A leucine on a helix near the C-terminus of the target, a pilin assembly protein, offered a patch of hydrocarbon amid charged side chains, with an arginine one turn along and glutamates on a neighbouring helix. A helical minibinder of 69 residues was modelled against this surface. The structures and binding effects described here, however plausible, were all computed and never measured.

Target sequence: MKIRDLVRHWEQSARGRLTSHRYSIPLDVETAARLAALHDLYPKRSVEELLGELVGSALEELEASFPYVKGNKVVATDEQGDPIYEDVGVTPRFLQLSRKYLHELTERDEQPSHS

Starting binder sequence: QRLSAEESDRIGRALVRAFRADPGFSAAPLTAHLRYMRSHYLNTDDPDVERAYFVFRHRFLKALAERAQ

Predicted complex (target, then binder):
Amino acid sequence: MKIRDLVRHWEQSARGRLTSHRYSIPLDVETAARLAALHDLYPKRSVEELLGELVGSALEELEASFPYVKGNKVVATDEQGDPIYEDVGVTPRFLQLSRKYLHELTERDEQPSHS
Amino acid sequence: QRLSAEESDRIGRALVRAFRADPGFSAAPLTAHLRYMRSHYLNTDDPDVERAYFVFRHRFLKALAERAQ
């Protein structure tokens, strides 16, 4: 019962707010051809939207691949009573930096620089 | 419309429990919840939300690794 409501909530959250900041990226010929083919299969999305979604997904996979490095500090217990230790690997640093740039990008987009 | 840290933790525990109990239970809802909690953490300076995110991430990745064995 609650699962359907959770999925709907996540779908709304997954759409994310777009930044005005843009990147220009060179692509090799094979990659560019595959992207053009993908757009032909899903023409209701722009090439830019497809790229944004692909990069977002790739970053999520990359983050999930970062190894957990067990620290010495217990931060919680699981339902089995086992301790959960602080991660002292790359993940907390990556997320900390991600938050920094999220704030900077959000602040830039909210400034009244066009008056 | 953001969930509290407590609500997020309750949902995360329920999702991991369901995933572990049923080999056919898809990881997609857990991946979606992880994405939601990351976004919430990135948009707030709340240590309870931060803890809830890392705890859920740990439980989910551990459950995924166990299923792959």
């Amino acid at each position: 019962m609650k699962i359907r409501d959770l999925v709907r909530h996540w779908e709304q959250s997954a759409r994310g707010r777009l930044t005005s900041h843009r990147y220009s990226i060179p692509l090799d010929v094979e990659t560019a051809a595959r992207l053009a083919a993908l757009h032909d299969l899903y023409p209701k999305r722009s090439v830019e939207e497809l790229l944004g979604e692909l990069v977002g997904s790739a970053l999520e996979e990359l983050e999930a691949s970062f190894p957990y490095v067990k620290g010495n500090k217990v931060v919680a217990t699981d339902e089995q009573g086992d301790p959960i230790y602080e991660d002292v690997g790359v993940t907390p640093r990556f997320l900390q930096l991600s938050r920094k740039y999220l704030h900077e990008l959000t602040e830039r987009d909210e400034q009244p620089s066009h008056s | 419309q953001r969930l509290s840290a407590e609500e997020s933790d309750r949902i995360g525990r329920a999702l991991v429990r369901a995933f572990r109990a049923d080999p056919g239970f898809s990881a997609a809802p857990l991946t979606a919840h992880l994405r939601y909690m990351r976004s919430h953490y990135l948009n707030t300076d709340d240590p309870d939300v931060e803890r809830a995110y890392f705890v859920f991430r740990h439980r989910f990745l551990k459950a995924l690794a166990e299923r792959a064995q």

That leucine was target L95, the arginine was R99, and the glutamates were E60 and E63. The binder's second and third helices met this region, and the third also reached target Y68 and the strands carrying A76, T77 and I84. Another group of binder residues gathered around target W10. Each mutant was made from the best design so far, the incumbent, and compared with it.

The first mutation was N to K at position 43, in the binder's second helix, where the asparagine grazed target L102. The mutant was predicted to be neither a stronger nor a weaker binder, so the starting design stayed. The lysine also only brushed L102, and binder R51 picked up a contact with target V75. Position 43 was probably too peripheral for the added charge to matter.

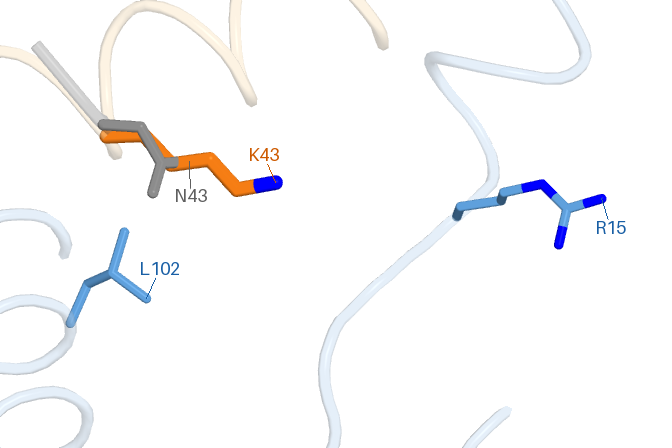
N to K at position 43 beside target R15 and L102, with the old side chain gray, the new one orange and the target's residues blue. In every panel, a dashed line is a polar contact in that particular model; only those that persist from model to model count as bonds in the text.

Next came H to Y at position 58, in the third helix, where the histidine lay against target Y68 and I84. Predicted binding moved upward, and this mutant became the incumbent. The tyrosine kept the same partners, while binder R51 met target V75 and binder Y53 lost its hydrogen bond to target E63. The larger ring plausibly covered the aromatic and aliphatic surface of Y68 and I84 better than the small, polar imidazole had.

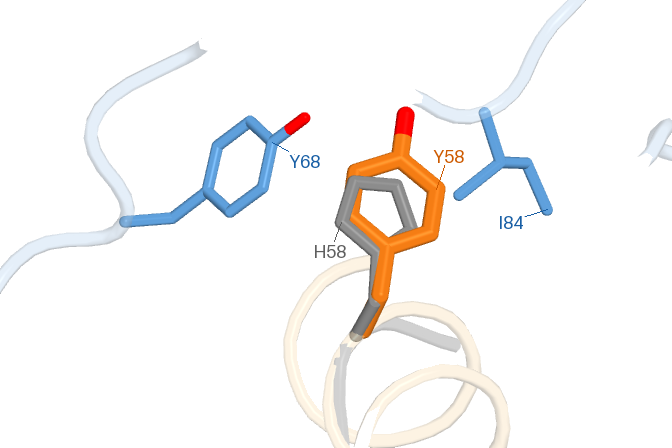
H to Y at position 58, with target Y68 and I84.

Y to R at position 58 then replaced the ring resting on target Y68 and I84. As a result, computed affinity was lost, and the tyrosine was retained. Arginine reached both residues, but among other shifts, binder R57 lost a hydrogen bond to the backbone of target F66. A flexible, charged side chain likely suited this largely nonpolar patch less well: having the same neighbours did not mean complementing them equally.

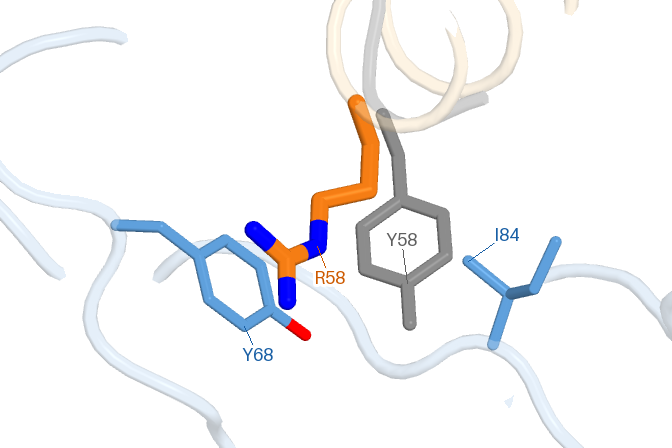
Y to R at position 58, with target Y68 and I84.

One residue along, R to Y at position 59 removed an arginine that hydrogen-bonded to the backbone of target T77. The modelled interaction was disfavoured, and the incumbent stood. The tyrosine settled against target D78 and I84, but binder R51 and V55 came away from target V75 and A76, respectively. The rigid ring may have been too bulky to let the third helix sit closely along that strand.

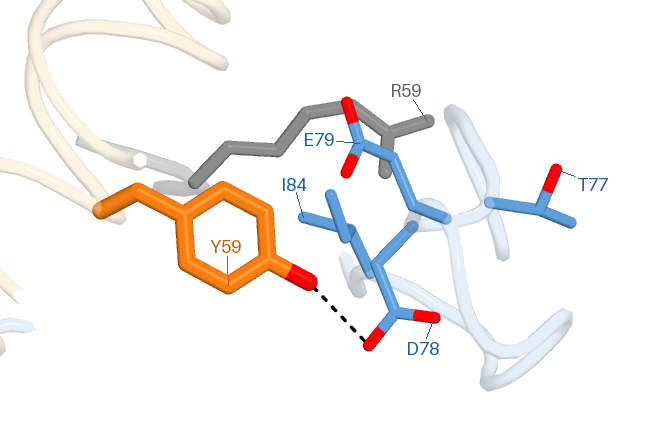
R to Y at position 59, with target T77, D78, E79 and I84.

R to M at position 57 changed another third-helix arginine. This one hydrogen-bonded to the backbone of target E63 and F66, formed a salt bridge with D87 and leaned on T91. Predicted binding deteriorated, so the arginine stayed. Methionine preserved only the T91 contact, and elsewhere binder R38 left target L95 while binder Y41 gained a hydrogen bond to target R99. The likely cost was the guanidinium group, since methionine has no side-chain donor to offer backbone carbonyls.

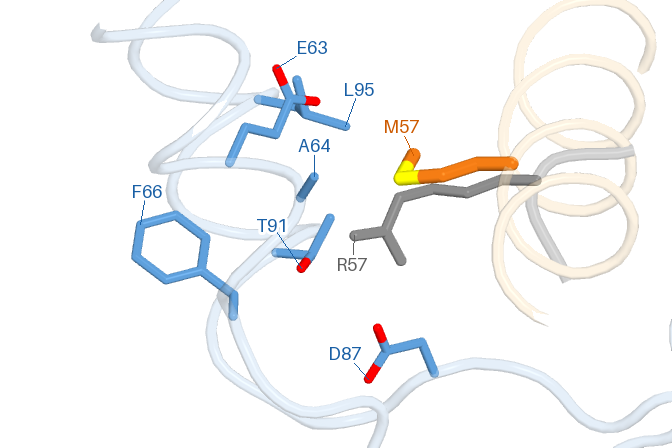
R to M at position 57, with target E63, A64, F66, D87, T91 and L95.

In the second helix, Y to A at position 41 took away a ring that packed against target L95 and R99. This mutant was the stronger predicted binder and became the incumbent. Alanine still touched L95, and its backbone hydrogen-bonded to R99. Binder E50 now contacted L95 and formed a salt bridge with R99, although binder R38 lost touch with L95. The tyrosine had perhaps occupied space that R99 needed to reach better polar partners.

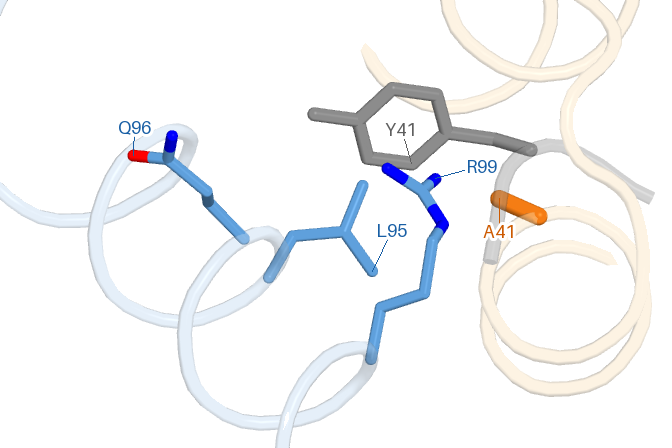
Y to A at position 41, with target L95, Q96 and R99.

A turn earlier in that helix, R to Y at position 38 replaced an arginine salt-bridged to target E63. The direction of predicted binding was downward, and the mutation was dropped. Tyrosine lay against target E63, F94 and L95 and hydrogen-bonded to S98. Other packing shifted too, with the third helix giving up contacts at target V75, A76 and L95. The new interactions apparently did not repay the lost charge pair and the disturbed fit.

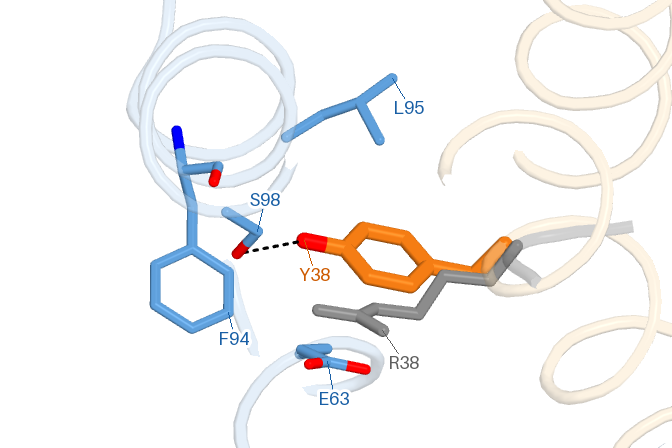
R to Y at position 38, with target E63, F94, L95 and S98.

L to F at position 61 enlarged a third-helix residue that only skimmed target A64. Computed affinity was neither gained nor lost to any clear degree, and leucine was kept. Phenylalanine made fuller contact with A64, but an alanine presumably offered little extra surface to bury.

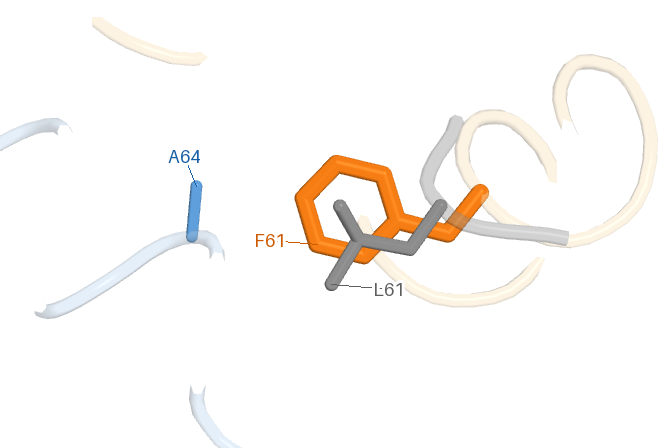
L to F at position 61, with target A64.

H to I at position 33 altered a second-helix residue resting on target W10. The modelled interaction was essentially unaffected, leaving the incumbent in place. Isoleucine rested on the same tryptophan, which suggested that this contact did not depend on the histidine's ring or polarity.

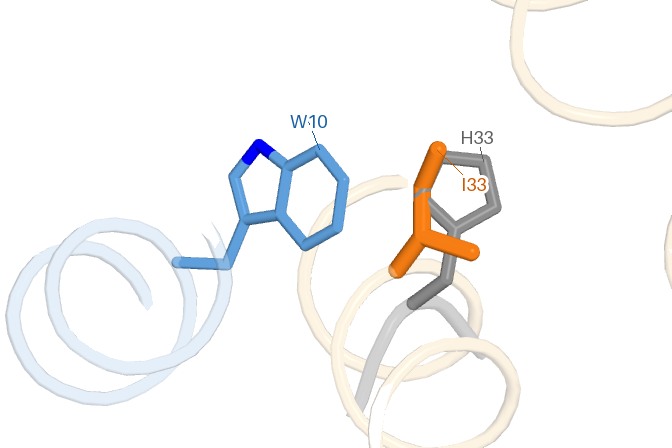
H to I at position 33, with target W10.

R to T at position 57 exchanged the arginine that, in this incumbent, hydrogen-bonded to the backbone of target E63, A64 and F66, paired with D87, and both touched and hydrogen-bonded to T91. Predicted binding worsened, and the arginine was retained. Threonine made no lasting contact with the target. Taken with the methionine mutant, this suggested that the position needed reach and hydrogen-bond donors together.

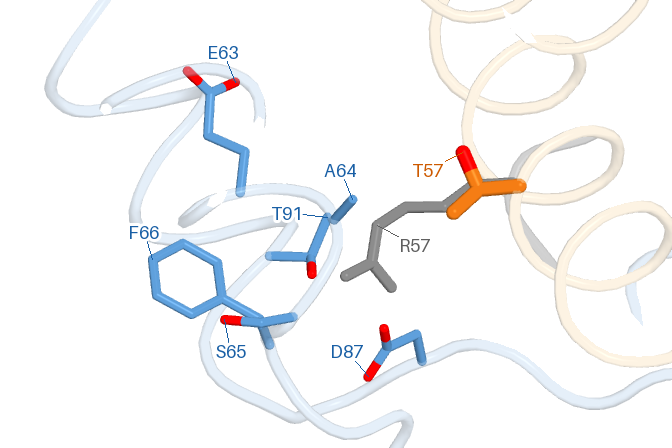
R to T at position 57, with target E63, A64, S65, F66, D87 and T91.

F to A at position 25 trimmed a binder loop residue that had no consistent partner on the target. The mutant was predicted to bind about as well as the incumbent and was not adopted. Alanine found no partner either, so the position probably lay outside the working interface.

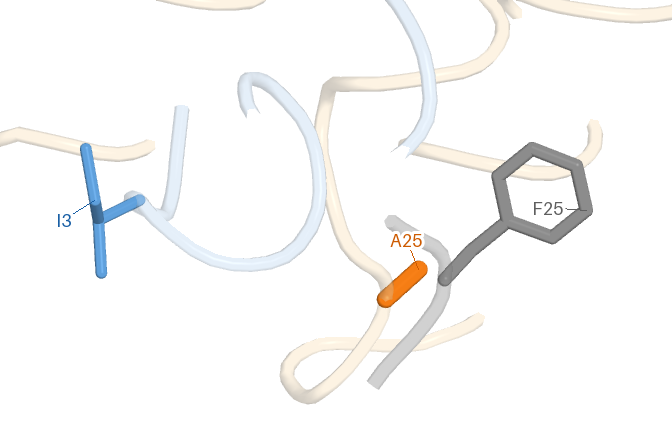
F to A at position 25, with target I3.

At the binder's N-terminus, Q to N at position 1 shortened a side chain that just reached target H9. Predicted binding moved in neither direction, and glutamine stayed. Asparagine made no persistent contact, and such a light touch from a chain end had likely been worth little.

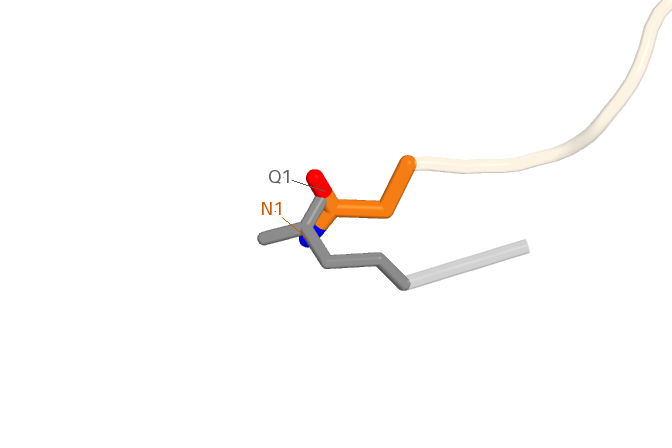
Q to N at position 1, with no target residue near enough to be drawn.

E to Y at position 50, in the third helix, replaced the glutamate that touched target L95 and formed a salt bridge with R99. The change cost predicted affinity and was discarded. Tyrosine packed against both residues and hydrogen-bonded to R99, but the bond between R99 and the backbone of binder A41 disappeared. A neutral hydroxyl was probably a poor substitute for a carboxylate, and as at position 41, a ring may have crowded the target's arginine.

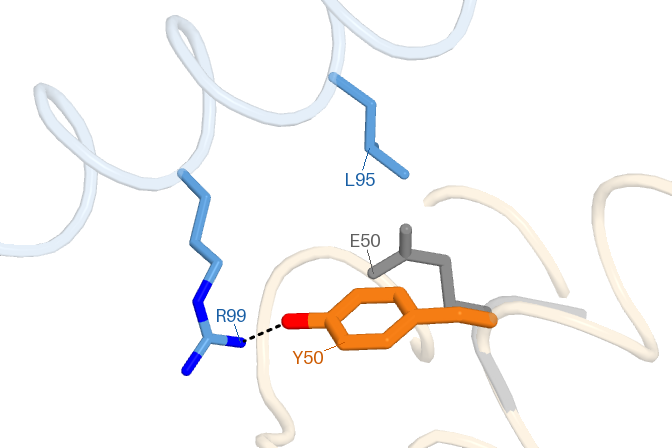
E to Y at position 50, with target L95 and R99.

R to M at position 59 replaced an arginine that now lay on target I84 as well as hydrogen-bonding to the T77 backbone. Predicted binding improved, making this mutant the incumbent. Methionine packed against target D78 and I84, while binder R13, from the first helix, took over the bond to T77 and formed a salt bridge with target E79. Tyrosine had touched the same residues as methionine, though in an earlier incumbent. The slimmer, flexible chain may have fitted where the ring could not, while leaving room for R13.

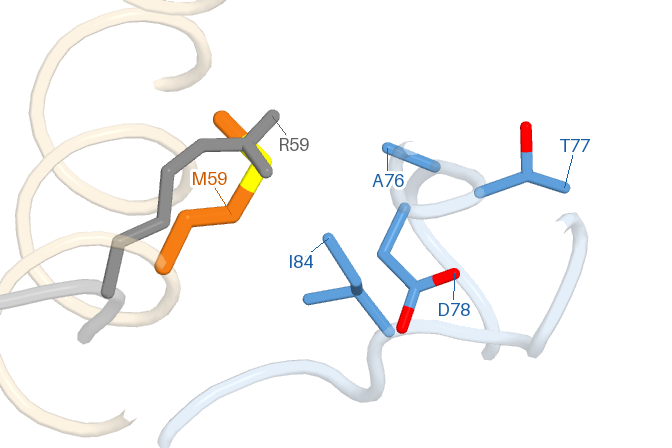
R to M at position 59, with target A76, T77, D78 and I84.

N to R at position 43 returned to the asparagine at the fringe of target L102. The computed interaction was little affected, and the asparagine remained. The new arginine sat near target R17, a like charge, yet brought no evident penalty, perhaps because water screened the charges at this edge.

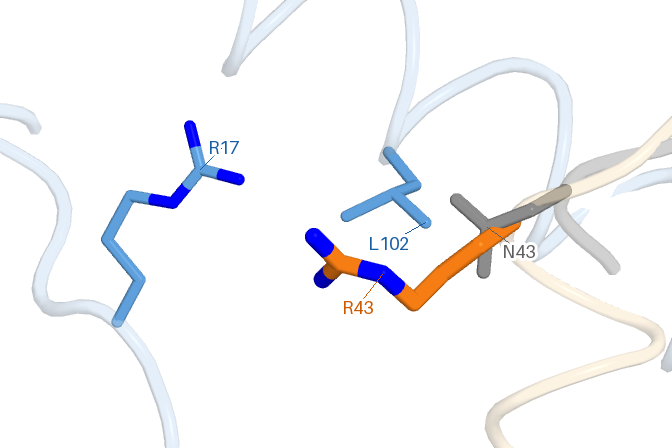
N to R at position 43, with target R17 and L102.

L to F at position 61 was then made in the new incumbent, where the leucine still only grazed target A64. Predicted binding remained comparable, and the mutation was not carried forward. Phenylalanine again sat more fully on A64, supporting the inference that extra bulk there added little.

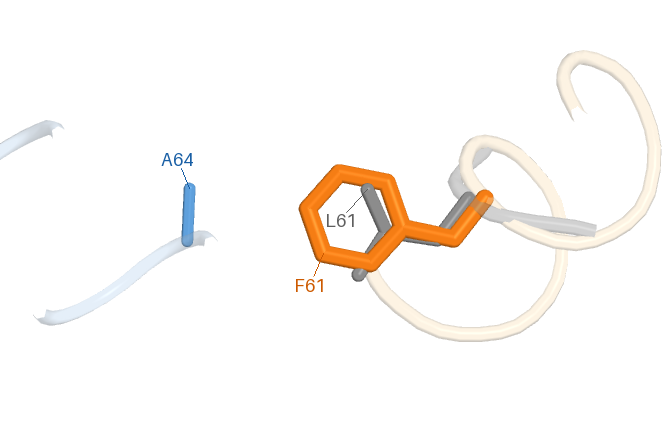
L to F at position 61, with target A64.

The best design overall therefore carried H to Y at position 58, Y to A at position 41 and R to M at position 59. It was predicted to bind far better than the start, and its interface was modelled with confidence.

Final binder sequence: QRLSAEESDRIGRALVRAFRADPGFSAAPLTAHLRYMRSHALNTDDPDVERAYFVFRYMFLKALAERAQ

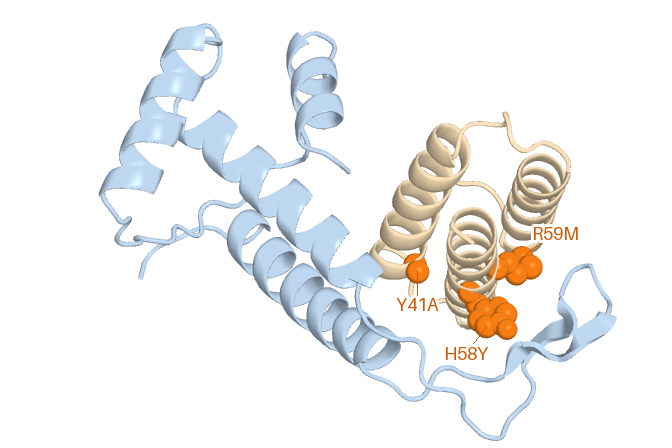
The whole final complex, with the target pale blue, the binder pale orange and the side chains that differ from the start as orange spheres.

Against this target, the predictions favoured a third helix that combined directed hydrogen bonds with well-fitted nonpolar packing. Binder position 57 needed the length and donors of arginine to reach the backbone of target E63, A64 and F66. Tyrosine did best at position 58, against target Y68 and I84, and methionine at position 59, against D78 and I84. Binder Y53, F54, V55 and second-helix L42 supplied further packing, mostly around target L95, though they were never varied.

Around that core, the predictions favoured complementary charges: binder R38 for target E63, and binder E50 for target R99, with a small residue at position 41 beside it. In the final model, binder R35 also paired with target E60, binder R13 and R17 with target E79, and binder K62 with target D78, although none of these was tested by mutation. The substitutions tried at binder positions 1, 25, 33, 43 and 61 made little predicted difference. The choices to avoid, by these predictions, were tyrosine at positions 38, 41, 50 and 59, arginine at position 58, and a short or nonpolar side chain at position 57.